Engineer: The target is the plasmid maintenance system antidote protein from Clostridiaceae, possibly one domain of it: MLKLDIFKLRLSQARACLSVEELATKAEIARISLSRILNGESNATPKTIGKLAKALDVDVTELLKDEE

The starting minibinder is: SKLSERKRRELYRIVARHKDYVREYLREHPENEDLRELFFAFDDMEDMLEEGEADEEEFEDVLDEVQELHEELRAEGLADDVSVEELFRVFRSN

The predicted pose of the binder on its target:
């Protein structure tokens, strides 16, 4: 299972200068879905992780938790 | 808690059908933000149901948002033939 790193996601969001609503719209996911992910209440699916990476113009691996 | 396999499959069929309905409305009203958000919500629900890891609370939160968006769209005179009631009936069934 791909595991999204919420801190890395928020860092990329900040670098892109996007609000939560702007990021959700650009990534084509519902705002409530993104809010739950950012608050640690939901896990993102691989498709959603891919959408976020595309919207933020970063490689998917920049959003994933490091291997342990 | 997770949705049962039977409920998940039934919800998937309903969600997929209604996503198609909303897509048609959005095509006719591409500037409408509520329709766009509604489409994203159905797409997210479809994705959750396909992955087989549909958390009940997560799905319910998205479904509640769908209900709110639908009420707003109906007040705008749109999306009258999108029925959220069927989704709630299936979701809340035992």
């Amino acid at each position: 299972m791909l595991k999204l790193d919420i801190f890395k996601l928020r860092l990329s969001q900040a670098r892109a200068c996007l609000s939560v609503e702007e990021l959700a719209t650009k990534a084509e996911i519902a705002r409530i879905s993104l809010s739950r992910i950012l608050n640690g209440e939901s896990n993102a699916t691989p498709k959603t992780i891919g959408k976020l990476a595309k919207a933020l113009d970063v490689d998917v691996t920049e959003l994933l938790k490091d291997e342990e | 808690s997770k949705l049962s396999e039977r409920k998940r499959r039934e919800l998937y069929r309903i969600v997929a059908r209604h996503k198609d309905y909303v897509r048609e409305y959005l095509r006719e009203h591409p500037e409408n933000e509520d329709l766009r958000e509604l489409f994203f919500a159905f797409d997210d629900m479809e994705d959750m149901l396909e992955e087989g890891e549909a958390d009940e609370e997560e799905f319910e939160d998205v479904l509640d948002e769908v209900q709110e968006l639908h009420e707003e769209l109906r007040a705008e005179g749109l999306a009258d033939d999108v029925s959220v009631e069927e989704l709630f009936r299936v979701f809340r069934s035992n």

Analyst: All structures and outcomes here are computed predictions, and none has been confirmed by experiment.

Engineer: The first mutant has R36->F and E37->D in binder helix 2. Binder R36 only grazes target T25, while E37 rests against target A30 and R31 and hydrogen-bonds to the R31 backbone. What happens?

Analyst: It is a large predicted loss, with no reliable placement on the target. The shorter aspartate may fail to reach that backbone, though either substitution could be responsible. The starting design remains the baseline.

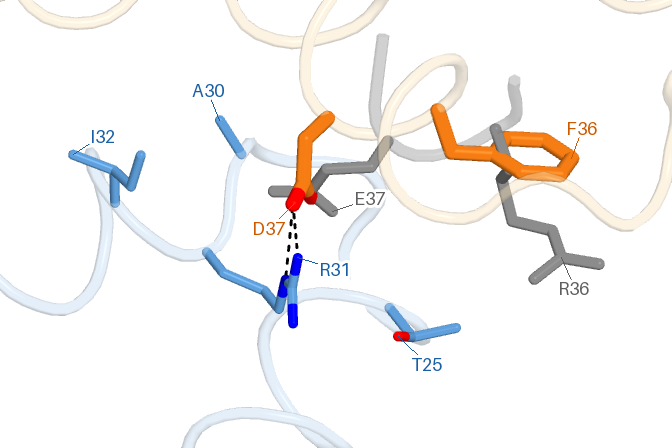
Binder E37->D and R36->F near target T25, A30 and R31, with old side chains gray, new ones orange and target residues blue. Only one of the repeated predictions is pictured each time, with dashes for its possible hydrogen bonds; a bond that most other predictions lack is treated as absent in the text.

Engineer: What about E53->L in a binder loop and D61->R in helix 3? E53 brushes target M1, and D61 forms a salt bridge with target R36.

Analyst: The pair is predicted to diminish binding. L53 still hardly reaches the target, while R61 lies against target R36. Repulsion between these positive side chains is a likely cause.

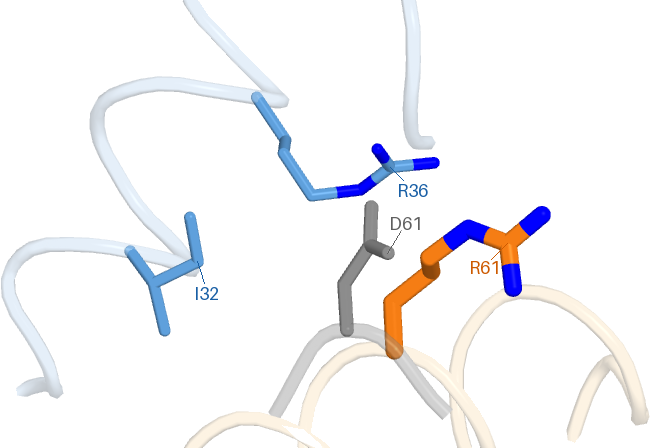
Binder D61->R beside target I32 and R36.

Engineer: How do D44->T and E58->V fare? In helix 2, D44 touches target I29 and hydrogen-bonds to target S33 and the A30 backbone. In helix 3, E58 touches target S42.

Analyst: This is a poorer predicted binder. V58 still meets S42, and T44 keeps the A30 bond but loses I29 and S33. Binder E37 also loses its backbone bond, and both it and F40 leave target A30. New contacts from binder D47 to target T48 and binder D61 to target I32 apparently cannot compensate.

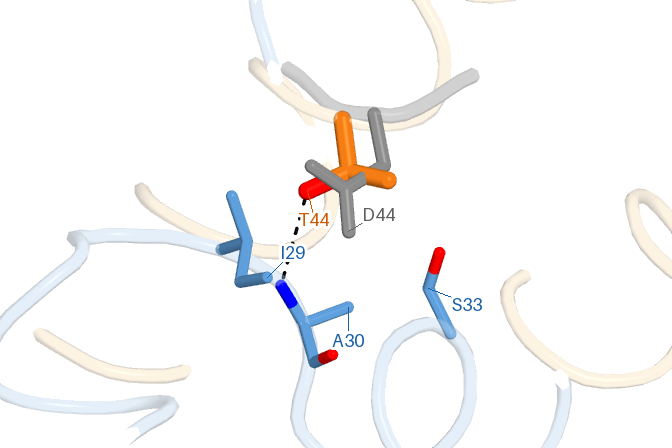
Binder D44->T with target I29, A30 and S33.

Engineer: Suppose E37->W comes with D44->P, replacing the side chains that bond to the target backbone at R31 and A30.

Analyst: Predicted binding diminishes sharply, and no dependable complex emerges. Proline may distort helix 2, and tryptophan may be too bulky, but their effects cannot be separated.

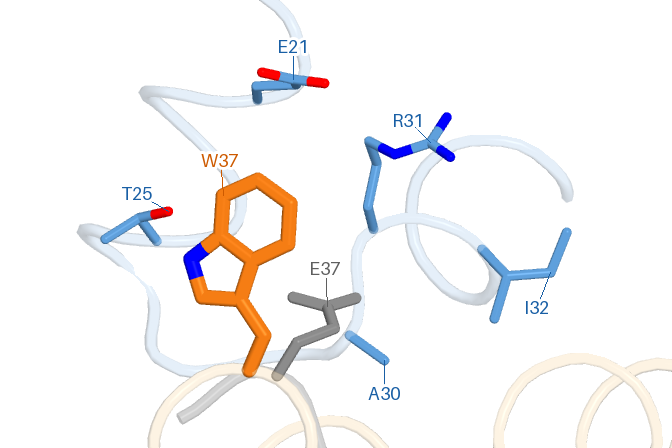
Binder E37->W, laid onto the baseline pose, near target T25, A30 and R31.

Engineer: And F40->N with A79->I? F40, in helix 2, lies against target E28, I29 and A30. Binder loop residue A79 has no lasting target contact.

Analyst: That makes a much poorer predicted binder. N40 retains E28 and I29 but loses A30, and I79 stays out of the interface. A small polar amide probably covers this patch less well than a hydrophobic ring.

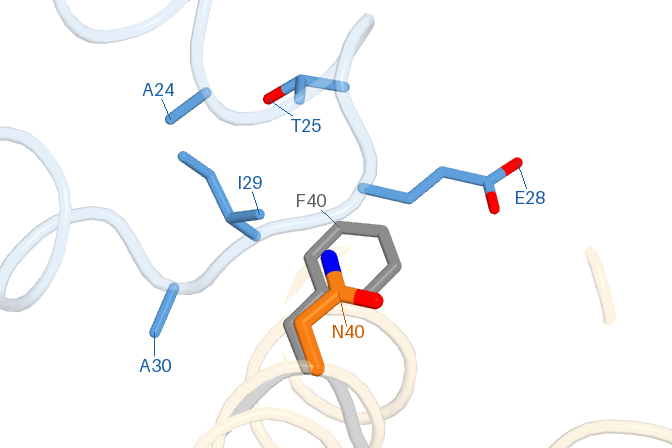
Binder F40->N facing target E28, I29 and A30.

Engineer: What do E53->M and E58->D do? The binder's E53 skims target M1, and its E58 leans on target S42.

Analyst: They are predicted to boost binding, and this mutant becomes the baseline. M53 settles against target N43 and T45. D58 keeps touching S42, hydrogen-bonds to it and forms a salt bridge with target R36. Both the flexible hydrophobic side chain and the shorter acid may contribute.

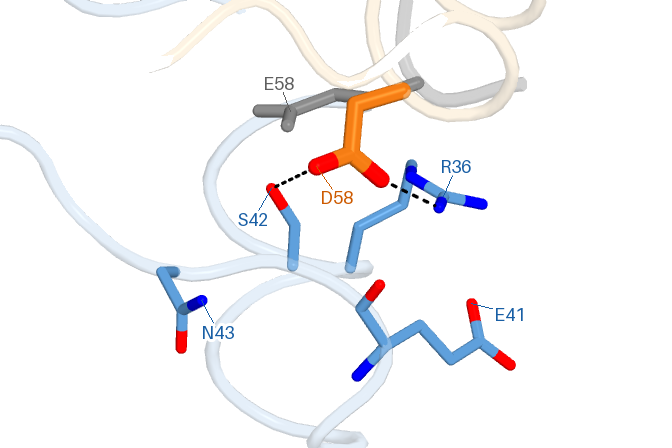
Binder E58->D near target R36 and S42.

Engineer: Next come D43->N and D44->H in helix 2. D43 makes salt bridges with target K47 and K51, while D44 engages target I29, A30 and S33.

Analyst: The predicted loss is large, leaving no trustworthy pose to inspect. Asparagine removes the charge that complements the lysines, and histidine may not fit where aspartate accepts hydrogen bonds.

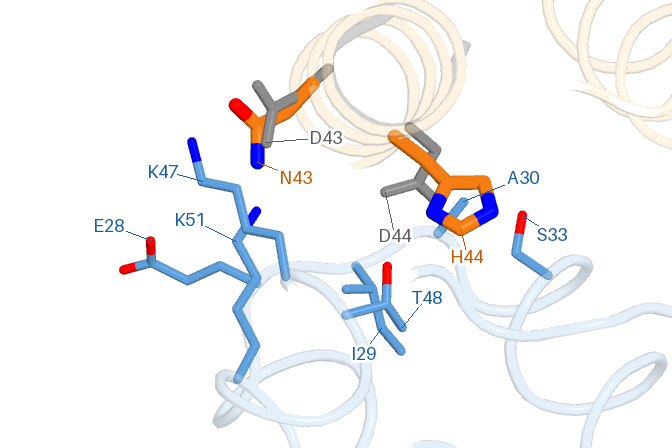
Binder D43->N and D44->H with target A30, S33, K47 and K51.

Engineer: How about F40->V and A41->S in the same helix? F40 covers target E28 through A30, and A41 only just reaches A30.

Analyst: Binding is predicted to diminish. Both new residues keep those contacts, while binder E37 slips off target A30 and binder V62 meets target I32. Valine may be too small to fill the ring's space, and its branching is less favorable in a helix.

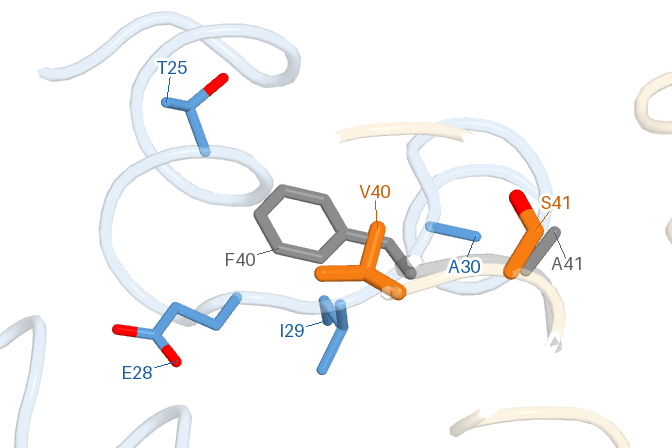
Binder F40->V and A41->S beside target E28, I29 and A30.

Engineer: E57->K and E65->R reverse two charges on helix 3. E57 grazes target R36, and E65 rests on target I32. What follows?

Analyst: Predicted binding is essentially unchanged, so the baseline stays. K57 remains at the fringe of target R36, and R65 still touches I32. That contact probably relies on the side chain's carbon stretch more than its charge.

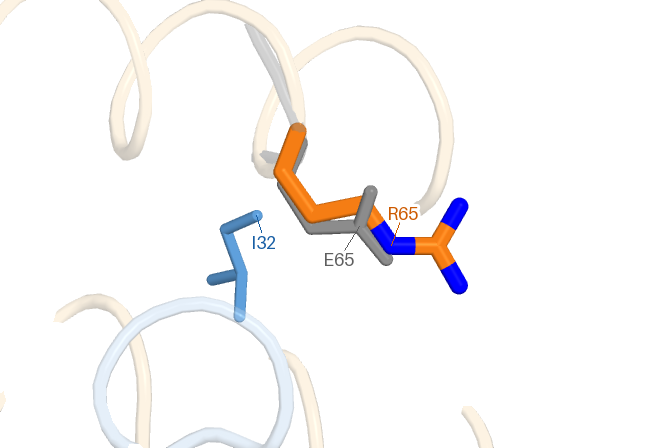
Binder E65->R next to target I32.

Engineer: What about E31->G with F40->D? Binder loop residue E31 makes no consistent target contact, whereas F40 sits on target E28, I29 and A30.

Analyst: This mutant is a far poorer predicted binder. G31 makes no steady contact either, and D40 loses A30. Replacing a hydrophobic ring with an acid beside the negative E28 is a plausible cause.

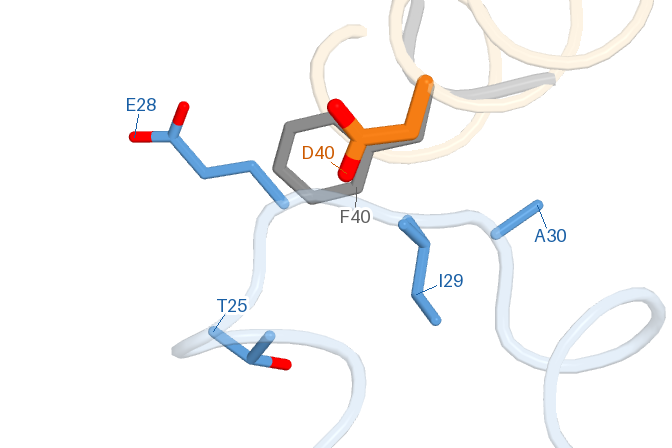
Binder F40->D with target E28, I29 and A30.

Engineer: And F40->W with D43->Q? These replace the ring on that same patch and the acid paired with target K47 and K51.

Analyst: They bring a predicted loss. W40 keeps the patch and reaches target T25, while Q43 trades the salt bridges for a bond to the target E28 backbone. Binder D47 takes over the lysines but releases target T45, and binder M53 leaves target N43. The rearrangement seems to cost more than the larger ring adds.

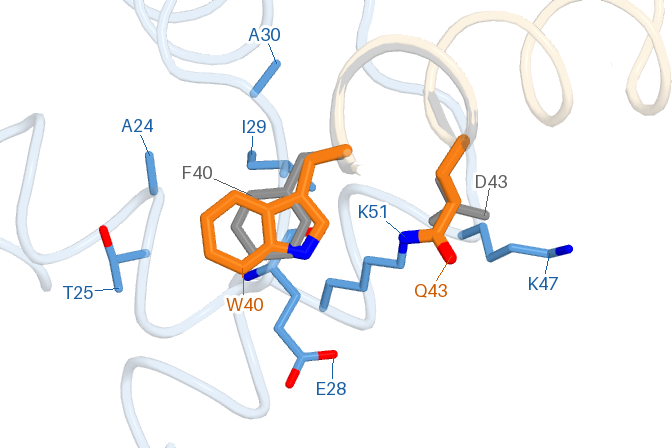
Binder F40->W and D43->Q among target T25, E28, K47 and K51.

Engineer: How do D43->E and D58->R compare with the baseline? D43 pairs with those target lysines, and D58 holds target R36 and S42.

Analyst: They are predicted to diminish binding greatly. E43 bridges only to K51. R58 still touches S42 and bonds to the target N43 backbone, but loses the R36 salt bridge and the S42 hydrogen bond. Weaker charge pairing at both sites probably matters.

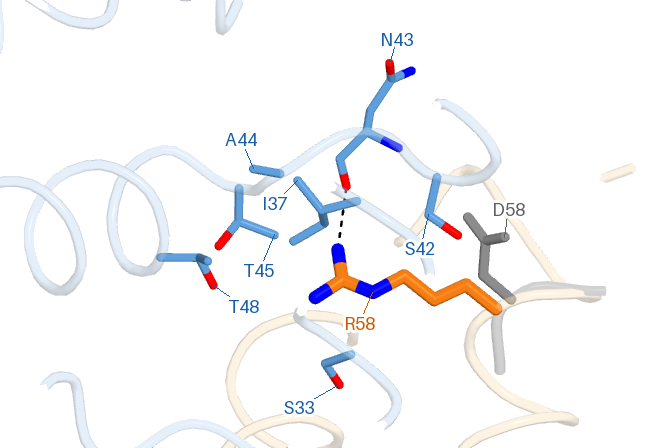
Binder D58->R near target S42 and N43.

Engineer: Consider A41->R with D44->V. A41 brushes target A30, and D44 bonds to that residue's backbone and to target S33.

Analyst: The result is a large predicted loss, with no convincing bound arrangement. Valine's side chain cannot make those hydrogen bonds, and arginine may crowd the space alanine occupies.

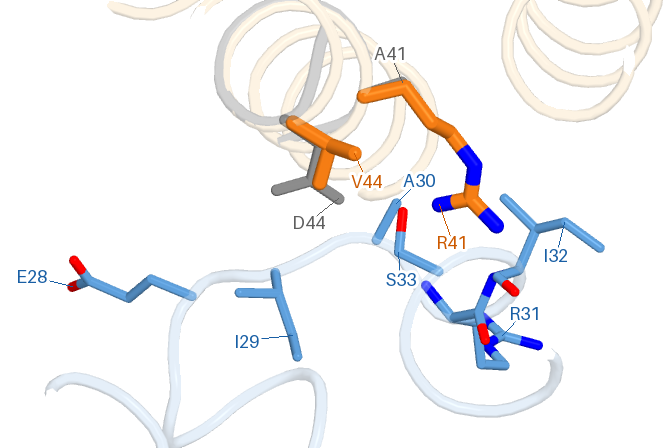
Binder A41->R and D44->V, laid onto the baseline pose, with target I29, A30 and S33.

Engineer: What comes of F40->H and E57->Q? F40 spans target E28 through A30, while E57 scarcely meets target R36.

Analyst: It is a much poorer predicted binder. Both residues keep the same partners, so the contacts do not explain it. Histidine's greater polarity may be the trouble, which would fit the asparagine and aspartate mutants at binder position 40.

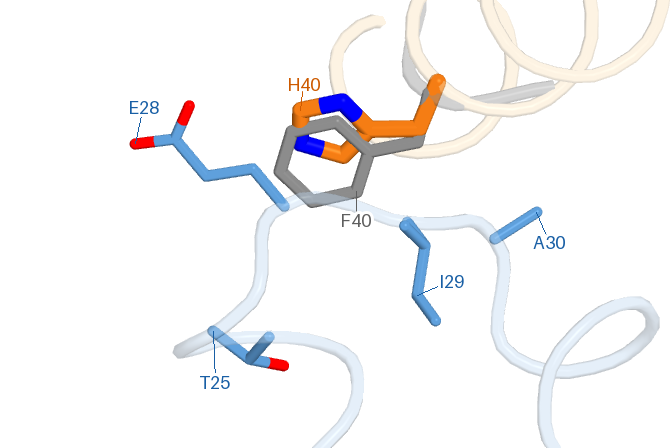
Binder F40->H against target E28, I29 and A30.

Engineer: And F40->L with D61->A? That changes the ring over target I29 and its neighbors, and the acid bridging to target R36.

Analyst: Predicted binding holds about level, and the baseline is retained. L40 covers the same patch and A61 still touches target R36, though binder M53 loses target N43. This suggests that a sizable hydrophobic residue suffices at position 40 and that the D61 salt bridge is dispensable in this baseline.

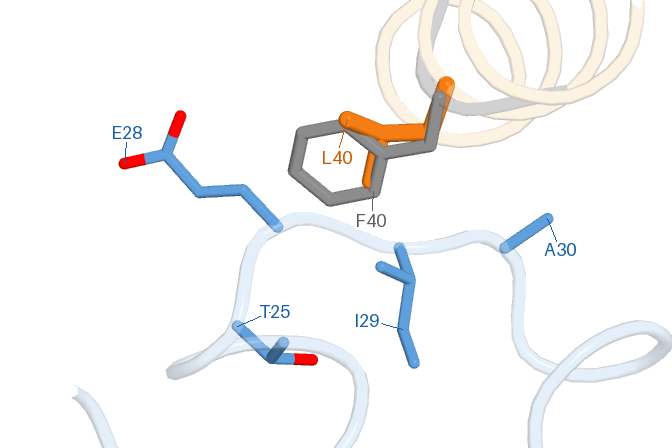
Binder F40->L alongside target E28, I29 and A30.

Engineer: What about E57->S and F59->M in helix 3? E57 lightly touches target R36, and F59 has no stable target contact.

Analyst: Together they give a large predicted gain and become the baseline. S57 hydrogen-bonds to target R36, while M59 stays outside the interface. Binder D58 loses its packing against target S42 but keeps the hydrogen bond, and binder D61 approaches the like-charged target E41. The serine bond may help, and methionine may adjust how helix 3 sits, but neither can take sole credit.

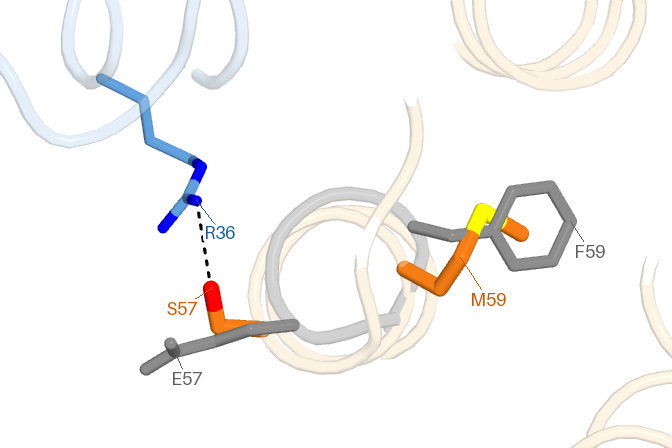
Binder E57->S and F59->M with target R36.

Engineer: Which design is best overall?

Analyst: The one carrying E53->M, E57->S, E58->D and F59->M, a far better predicted binder than the start: SKLSERKRRELYRIVARHKDYVREYLREHPENEDLRELFFAFDDMEDMLEEGMADESDMEDVLDEVQELHEELRAEGLADDVSVEELFRVFRSN

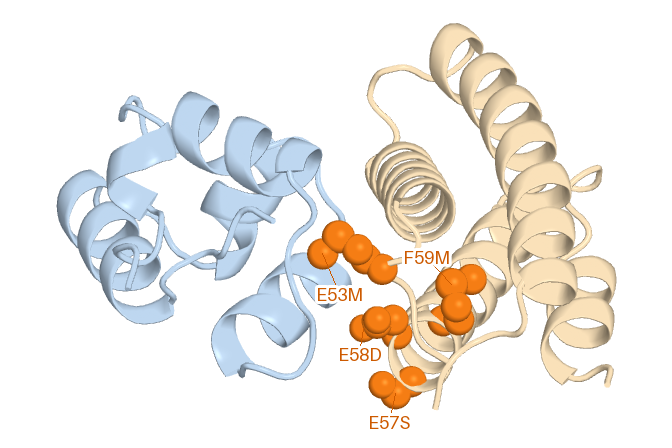
The whole final complex, with the target pale blue, the binder pale orange and side chains that differ from the start as orange spheres.

Engineer: What does this target want from a binder?

Analyst: Substitutions come in pairs throughout, so individual preferences are inferences. On binder helix 2, the predictions favor a sizable hydrophobic residue at position 40, phenylalanine or leucine, over target E28, I29 and A30. Around it they favor the binder's acids: E37 for the target R31 backbone, D44 for target S33 and the A30 backbone, and D43 for target K47 and K51. Binder D47 and E51 contact target T45, but alternatives there are untested.

Beyond that helix, the predictions favor binder M53 against target N43 and T45, paired with D58 for target R36 and S42. They also favor the binder's small polar S57 beside target R36, paired with M59. Binder position 61 appears to tolerate alanine, and position 65 arginine.

The predictions argue against polar residues or a small valine at binder position 40, replacing the acids at 37, 43 or 44, and putting arginine at 58 or 61, where the acids pair with the target's positive R36.